A binder for this site on a HicA family toxin, part of a type II toxin-antitoxin system in Alphaproteobacteria, must accommodate several kinds of chemistry at once. Helices present hydrophobic side chains among glutamates and a lysine, and an adjoining loop offers backbone groups that can form hydrogen bonds. The problem is to cover the nonpolar surface without stripping water from polar groups and leaving them unpaired.

Target sequence: MTQIEKLYARLVKNRAAMRFADFERILKSFGFTLDRINGSHHIYKHPTVPRRLSIQPRGGQAKPYQIDQFLDMVEEFGLEMKK

Starting nanobody (VHH): EVQLVESGGGVVQPGGSLRLSCAASGFTFSVYPMYWYRQAAGIERELIASIGHLGRTEYVDSVKGRFTISRDNSENTMYLQMNSLRAEDTGLYYCAKHKNLGKGSLFPKSTDNIVWGQGTLVTVSS

The predicted pose of the binder on its target:
């Protein structure tokens, strides 16, 4: 498995203790792009998802609730890793 | 080594029911979408049902309302409950997954890079 695939597998199995930068790498690998930054919030968009995903770090880590939002989108919209 | 082993096939009358099982090993089952395909004689394999890692399911129209896909991640097993079986459901039923993690949506567009089980035969005859 590639590094990004290992990160994704960990995110699916255990949503705690994921570094914010690693979560952003996973989002980009699924085709999300940064739409804007508003304060500490990074607002992401995807061409097939009709809503935005707002994420922000908590002590350098991704928030579990925001990871859950992403995983729901993956299943709901059939998202796949690019490349 | 990845293995997918189907069981539960057999001969049933029209209107009958069968439950297929797929025992999975050699990979982290819980993080992969899983699929059931079937193949009638002389025809290419067709997707009939899929289930995501969070349990979301999809079906082709011909089996909707009759077939139910499910998974038990603690047992590394996927199931297909088949009710109201018809003659056209006769065929070889395959458990499947995409080779790569983060690939294989609930709506796979091709069979490229699909890992297959050996298949289990379902015969619906009067």
């Amino acid at each position: 498995m590639t590094q990004i695939e290992k990160l994704y597998a960990r995110l699916v199995k255990n949503r705690a203790a994921m570094r914010f930068a690693d979560f952003e790498r996973i989002l980009k690998s699924f085709g999300f792009t940064l739409d804007r930054i508003n304060g500490s919030h990074h607002i992401y968009k995807h061409p097939t998802v009709p809503r935005r995903l707002s994420i922000q770090p908590r002590g350098g880590q991704a928030k579990p609730y925001q990871i859950d939002q992403f995983l729901d989108m993956v299943e709901e919209f059939g998202l796949e890793m690019k490349k | 080594e990845v293995q997918l082993v189907e069981s539960g096939g057999g001969v049933v009358q029209p209107g009958g029911s069968l439950r297929l099982s797929c025992a999975a090993s050699g990979f982290t089952f819980s993080v992969y979408p899983m699929y059931w395909y079937r193949q009638a004689a002389g025809i290419e394999r067709e997707l009939i049902a899929s289930i995501g890692h969070l349990g979301r399911t999809e079906y082709v129209d011909s089996v909707k309302g009759r077939f139910t896909i499910s998974r038990d991640n603690s047992e590394n097993t996927m199931y297909l409950q088949m009710n109201s079986l018809r003659a056209e459901d006769t065929g070889l039923y395959y458990c499947a997954k995409h080779k790569n993690l983060g690939k294989g949506s609930l709506f796979p567009k091709s069979t490229d890079n699909i890992v297959w089980g050996q298949g289990t035969l379902v015969t619906v005859s009067s």

All structures and outcomes here are computed, and none has been measured in the laboratory. Each variant is made from and compared with the best design so far, called the reference. Numbering is sequential along each chain and follows no antibody scheme.

## Variant 1: R56I

Arg56, in CDR2, lies against the target's Glu75 and Glu76 and hydrogen-bonds to Glu75 through its backbone. With R56I, the nanobody is predicted to bind worse. No reliable binding mode emerges, but isoleucine plausibly lacks the reach and positive charge that suit this acidic patch.

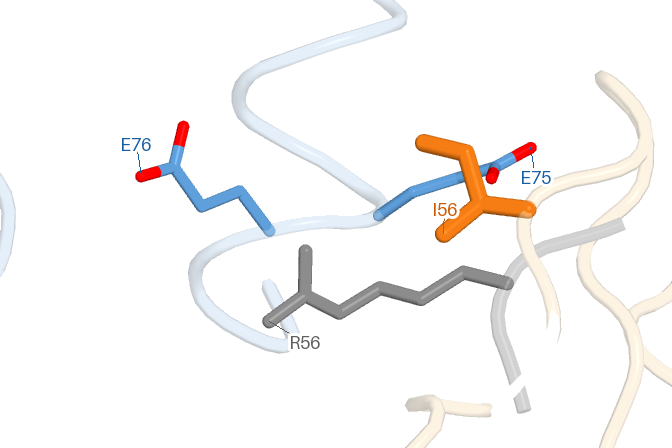
R56I beside the target's Glu75 and Glu76, with the old side chain in gray, the new one in orange and target residues in blue. The close-ups each come from a single predicted structure, whose polar contacts are dashed; only those that persist from model to model count as bonds in the text.

## Variant 2: S105F

S105F replaces a CDR3 serine that contacts the target's Gly78 and Glu80 and forms hydrogen bonds with the latter. The mutation is predicted to be neutral and is not retained. Phenylalanine touches the same residues without those bonds, suggesting that they are dispensable or offset by packing. Elsewhere, the binder's Leu101 gains contact with the target's Glu5, and its Val31 loses the target's Lys13.

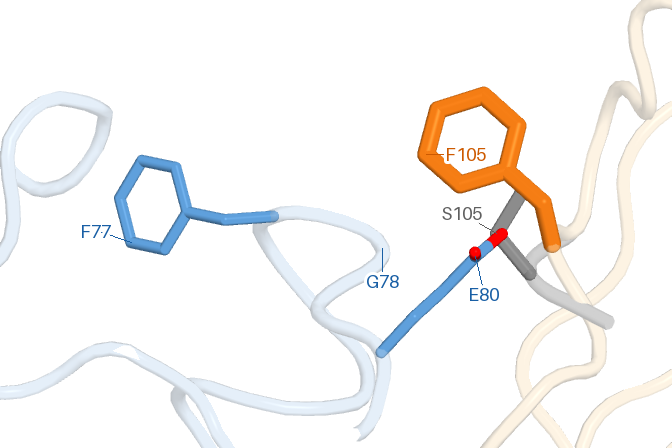
S105F with the target's Phe77, Gly78 and Glu80.

## Variant 3: L54G+S105T

Leu54 of CDR2 rests on the target's Leu71 and Glu75, with a backbone hydrogen bond to Glu75, while the binder's Ser105 engages Gly78 and Glu80 in the target loop. L54G+S105T is favored by the calculation and becomes the reference. Gly54 only grazes Glu75, and Thr105 keeps the loop contacts without the hydrogen bonds. These losses do not explain the gain, which cannot be assigned to either mutation alone.

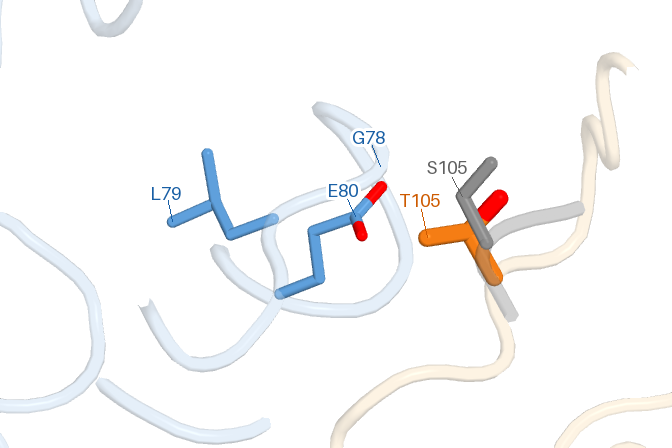
S105T with the target's Gly78, Leu79 and Glu80.

## Variant 4: T105N

T105N puts an amide side chain where the binder's threonine meets the target's Gly78 and Glu80. The modelled interaction gets weaker, so threonine stays. Asn105 retains only Gly78, although the binder's Thr28 gains contact with the target's Lys13. Reduced packing against Glu80 may be the cost in this particular background.

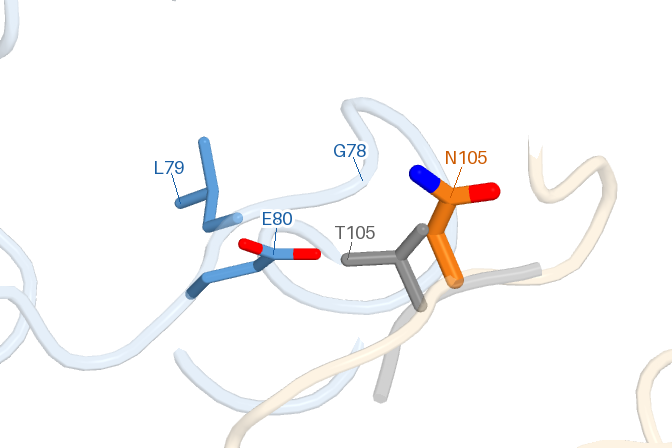
T105N beside the target's Gly78, Leu79 and Glu80.

## Variant 5: L101I

Leu101 of CDR3 sits on the target's helical residues Tyr8 and Ala9. L101I, which moves the side-chain branch closer to the backbone, is inferior by the score. Isoleucine keeps Tyr8 but loses Ala9, and the nanobody shifts. Its Gly102 and Lys103 lose their hydrogen bonds to the target's Met81, and its Thr105 leaves Gly78, although Lys103 now reaches the target's Glu80. Shape thus seems to matter beyond hydrophobicity, perhaps by positioning the rest of CDR3.

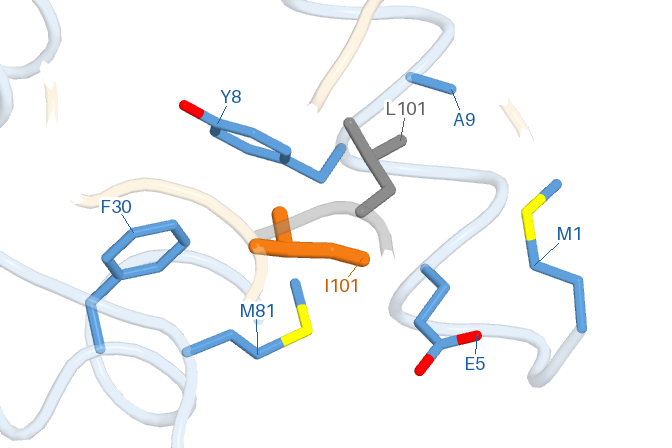
L101I among target residues including Glu5, Tyr8, Ala9 and Met81.

## Variant 6: G102Y

G102Y adds an aromatic ring to a CDR3 glycine whose backbone hydrogen-bonds to that of the target's Met81. The variant is predicted to bind far worse, and its placement on the target is uncertain. The close approach of the two backbones probably leaves too little room for tyrosine.

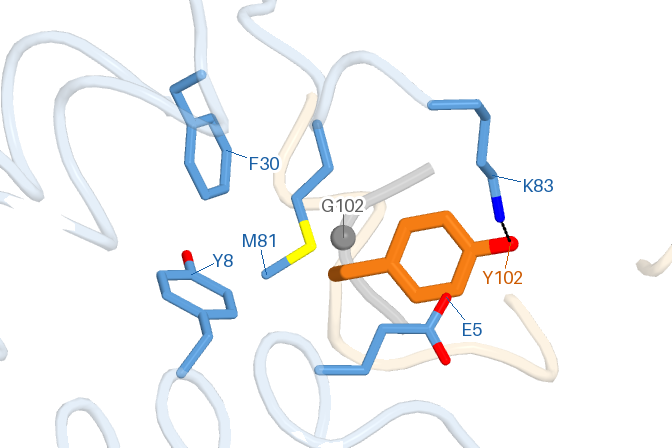
G102Y near the target's Glu5, Tyr8, Phe30, Met81 and Lys83.

## Variant 7: G54F

The binder's Gly54 makes only marginal contact with the target's Glu75. Placing a large side chain there, G54F, is disfavored by the calculation. Phenylalanine nevertheless contacts the target's Asp72 and Glu75 and makes a backbone hydrogen bond to Glu75. Added contact need not help: a nonpolar ring may shield these carboxylates from water without offering a polar partner.

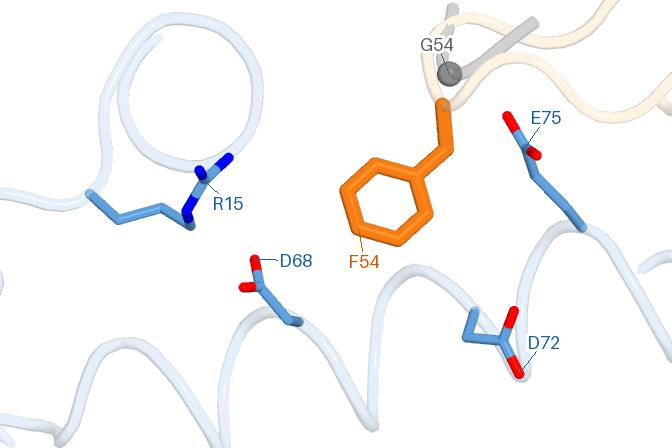
G54F with the target's Arg15, Asp68, Asp72 and Glu75.

## Variant 8: K103L

Lys103 in CDR3 lies along the target's Met81 and hydrogen-bonds to its backbone. K103L is predicted to be strongly deleterious, leaving no dependable model of the complex. Leucine's side chain can neither donate a hydrogen bond nor complement the target's nearby Glu80, and either deficit could contribute.

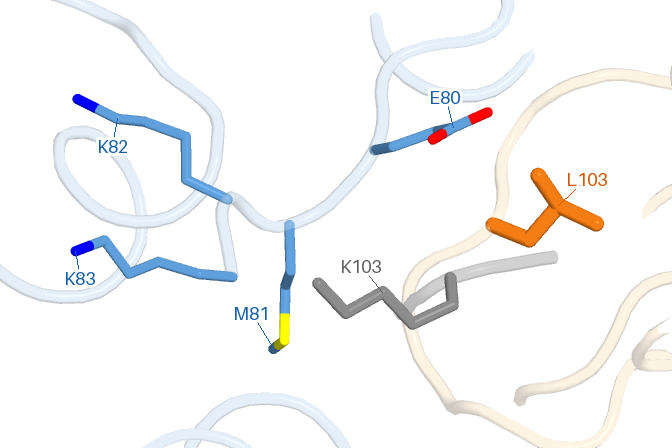
K103L beside the target's Glu80, Met81, Lys82 and Lys83.

## Variant 9: F107T

F107T shrinks a CDR3 residue that only brushes the target's Glu75, Glu76 and Gly78. The modelled interaction gets weaker. Threonine makes no persistent target contact, and the nanobody changes position. Since little direct contact is lost, the ring may serve mainly to support the conformation of CDR3.

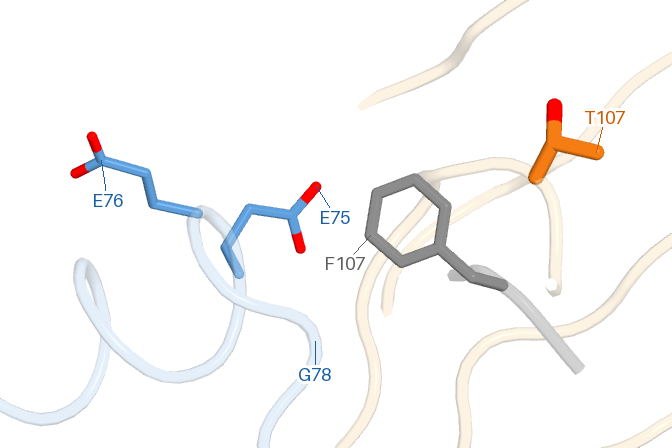
F107T with the target's Glu75, Glu76 and Gly78.

## Variant 10: T28D

In the reference, Thr28 of CDR1 scarcely reaches the target's Lys13. The T28D variant is predicted to bind better and becomes the reference, carrying L54G+S105T with it. Aspartate settles against Lys13 and forms a salt bridge. Turning a glancing contact into a complementary charge pair is the likely source of the gain.

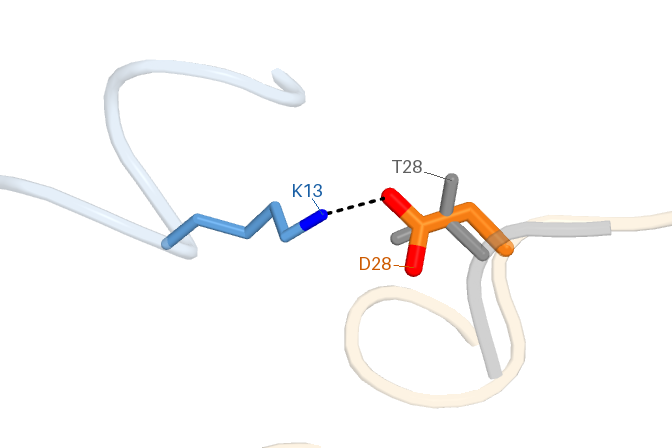
T28D beside the target's Lys13.

## Variant 11: N100D

N100D places a negative charge on a CDR3 residue in slight contact with the target's Glu5. Predicted binding is essentially unchanged, and the reference keeps asparagine. Asp100 has no stable partner on the target, while the binder's His53 loses contact with the target's Leu71. The new carboxylate may lie far enough from Glu5 to avoid much repulsion.

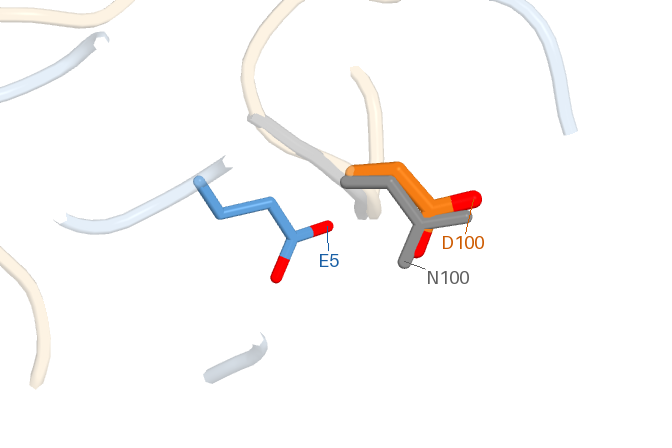
N100D with the target's Glu5.

## Variant 12: V31W

Val31 of CDR1 fits against Ala9, Val12 and Lys13 on one face of a target helix. V31W is strongly disfavored by the calculation, and no well-defined complex results. The indole is probably too bulky for a space that valine already fills.

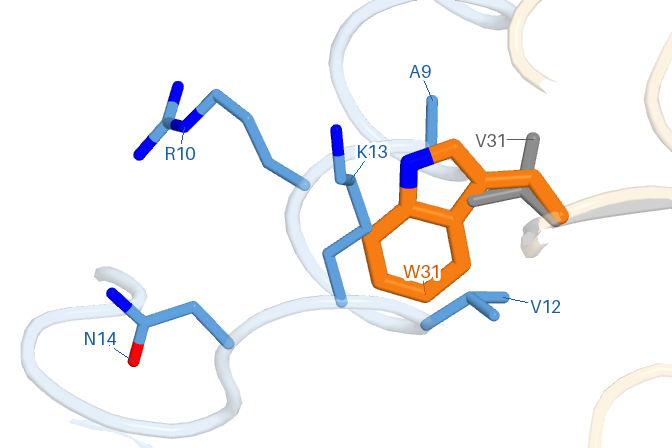
V31W laid onto the reference pose, with the target's Ala9, Arg10, Val12, Lys13 and Asn14.

## Variant 13: H53I

His53 in CDR2 touches the target's Val12 and Leu71, and hydrogen-bonds to Glu75 through both backbone and side chain. H53I is superior by the score and joins the reference. Isoleucine keeps the Val12 contact and the backbone bond but gives up the others, and the binder's Leu101 loses the target's Ala9. An aliphatic side chain may suit Val12 better and cost less to bury, although the contacts alone do not account for the gain.

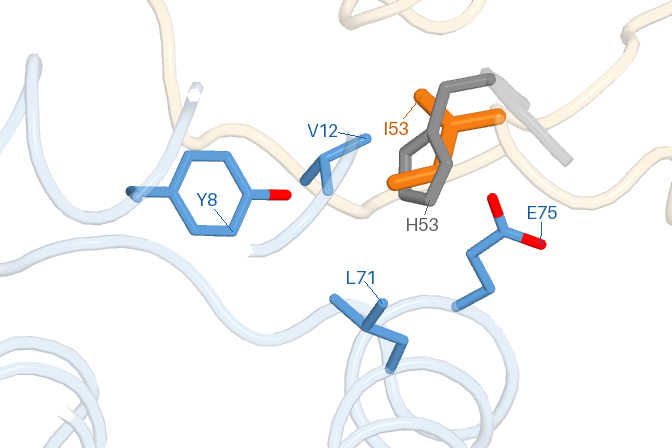
H53I among the target's Tyr8, Val12, Leu71 and Glu75.

## Variant 14: G102I

G102I introduces a branched aliphatic side chain where the binder's backbone pairs with the target's Met81. The modelled interaction gets much weaker, and the nanobody cannot be placed with confidence. As with tyrosine, the likely cause is crowding or the loss of a backbone conformation that glycine adopts easily.

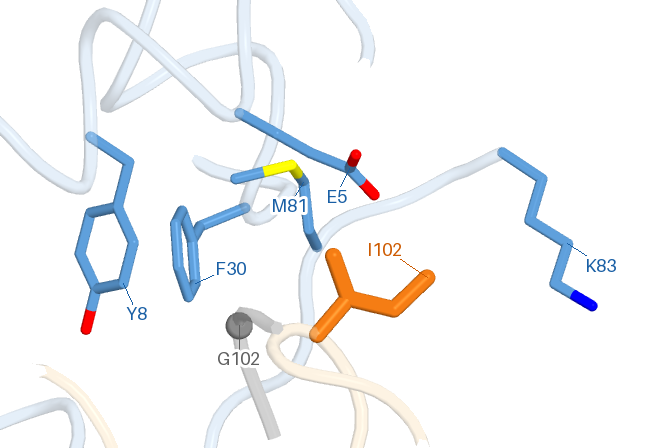
G102I near the target's Glu5, Tyr8, Phe30, Met81 and Lys83.

## Variant 15: R56H+G104R

The binder's Arg56 contacts the target's Glu75, and Gly104 of CDR3 shares a backbone hydrogen bond with the target's Leu79. R56H+G104R is predicted to bind far worse and gives no reliable geometry. Histidine is shorter than arginine and mostly uncharged, while arginine at position 104 could obstruct the backbone pairing. Their contributions cannot be separated.

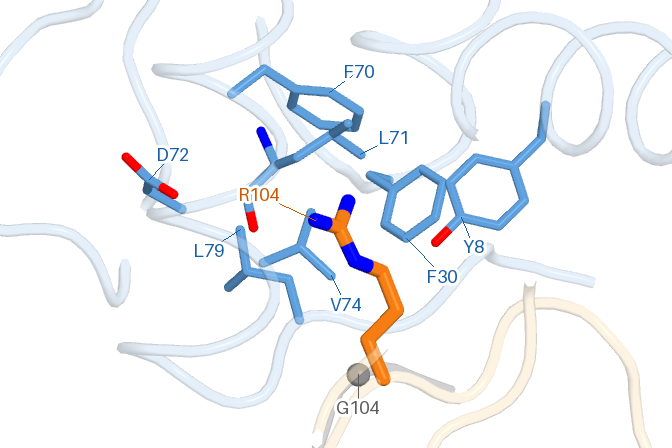
G104R laid onto the reference pose, with target residues including Tyr8, Phe30, Val74 and Leu79.

## Variant 16: I53Y+G102V

I53Y+G102V alters both the CDR2 residue that meets the target's Val12 and Glu75 and the CDR3 glycine bonded to the target's Met81. The pair is predicted to be strongly deleterious, with the binding mode left unresolved. The other substitutions of Gly102 suggest that valine could suffice to cause this, so tyrosine at position 53 cannot be judged.

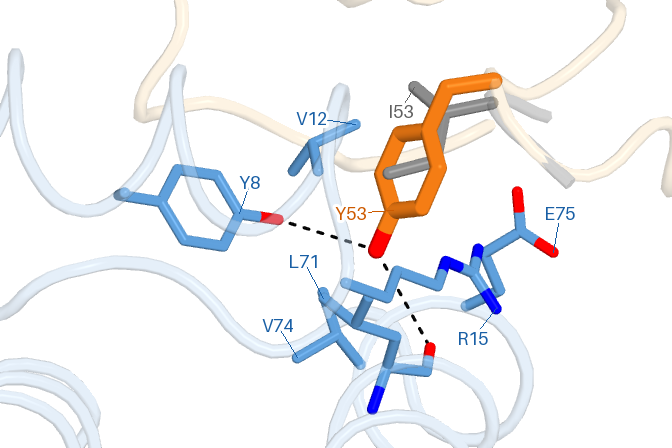
I53Y among target residues including Tyr8, Val12, Leu71 and Glu75.

## Variant 17: T105N

T105N is now made in a reference containing Asp28 and Ile53, where Thr105 only skims the target's Gly78, Leu79 and Glu80. The mutation is favored by the calculation and is retained. Asparagine touches the same residues just as lightly, and the binder's Gly54 loses a backbone hydrogen bond to the target's Glu75, so the contacts offer no clear explanation. The contrast with variant 4, where threonine has closer packing to lose, suggests that the effect depends on the rest of the interface.

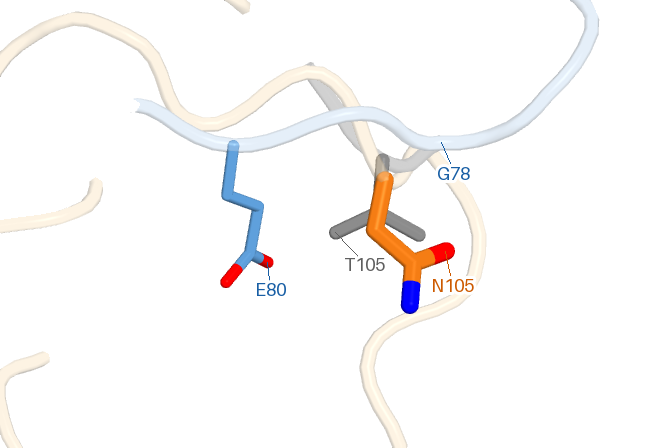
T105N beside the target's Gly78 and Glu80.

## Variant 18: V31D

V31D brings a carboxylate to the CDR1 position that rests on the target's Ala9, Val12 and Lys13. The variant is far inferior by the score, and no trustworthy arrangement of the complex is found. Despite the nearby lysine, burying a charge against alanine and valine is probably costly. Together with V31W, this points to a need for a compact, nonpolar side chain.

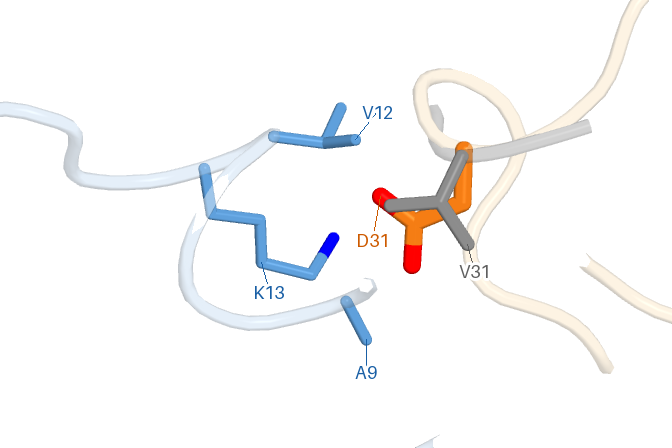
V31D with the target's Ala9, Val12 and Lys13.

## The resulting design and the preferences of the site

Variant 17 is the best design overall. It differs from the starting nanobody by T28D+H53I+L54G+S105N and is predicted to bind far better, with a confidently modelled interface.

Final sequence: EVQLVESGGGVVQPGGSLRLSCAASGFDFSVYPMYWYRQAAGIERELIASIGIGGRTEYVDSVKGRFTISRDNSENTMYLQMNSLRAEDTGLYYCAKHKNLGKGNLFPKSTDNIVWGQGTLVTVSS

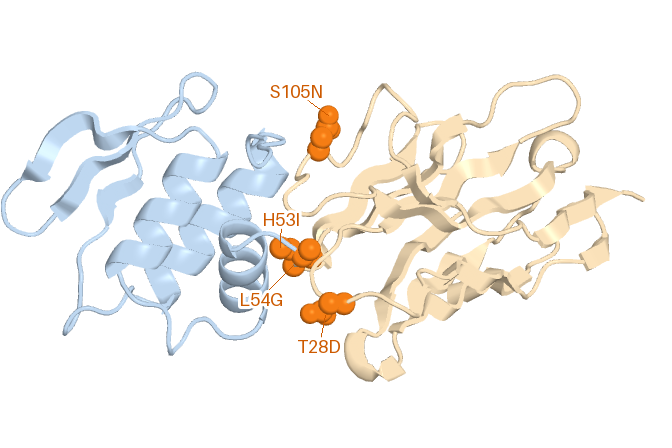
The final complex, with the target in pale blue, the binder in pale orange and side chains that differ from the start as orange spheres.

On the target's helices, the predictions favor aliphatic side chains of the proper shape, flanked by complementary charges. The binder's Val31 covers Ala9, Val12 and Lys13, and its Ile53 meets Val12 while keeping a backbone hydrogen bond to Glu75. Around these, Asp28 pairs with the target's Lys13, and Arg56 lies against the target's Glu75 and Glu76. Glycine is preferred to phenylalanine at binder position 54.

Along the target's loop, the predictions favor close backbone pairing, with the binder's Gly102 bonded to Met81 and its Gly104 to Leu79, although the need for glycine at 104 is not tested in isolation. Between them, Lys103 forms a salt bridge with the target's Glu80 in the final model. Leu101, now against the target's Glu5, and Phe107 appear to hold CDR3 in position, whereas the preference at position 105 depends on context.

The changes to avoid most, by these predictions, are a side chain at binder position 102, a bulky or acidic residue at 31, and a nonpolar replacement for Lys103.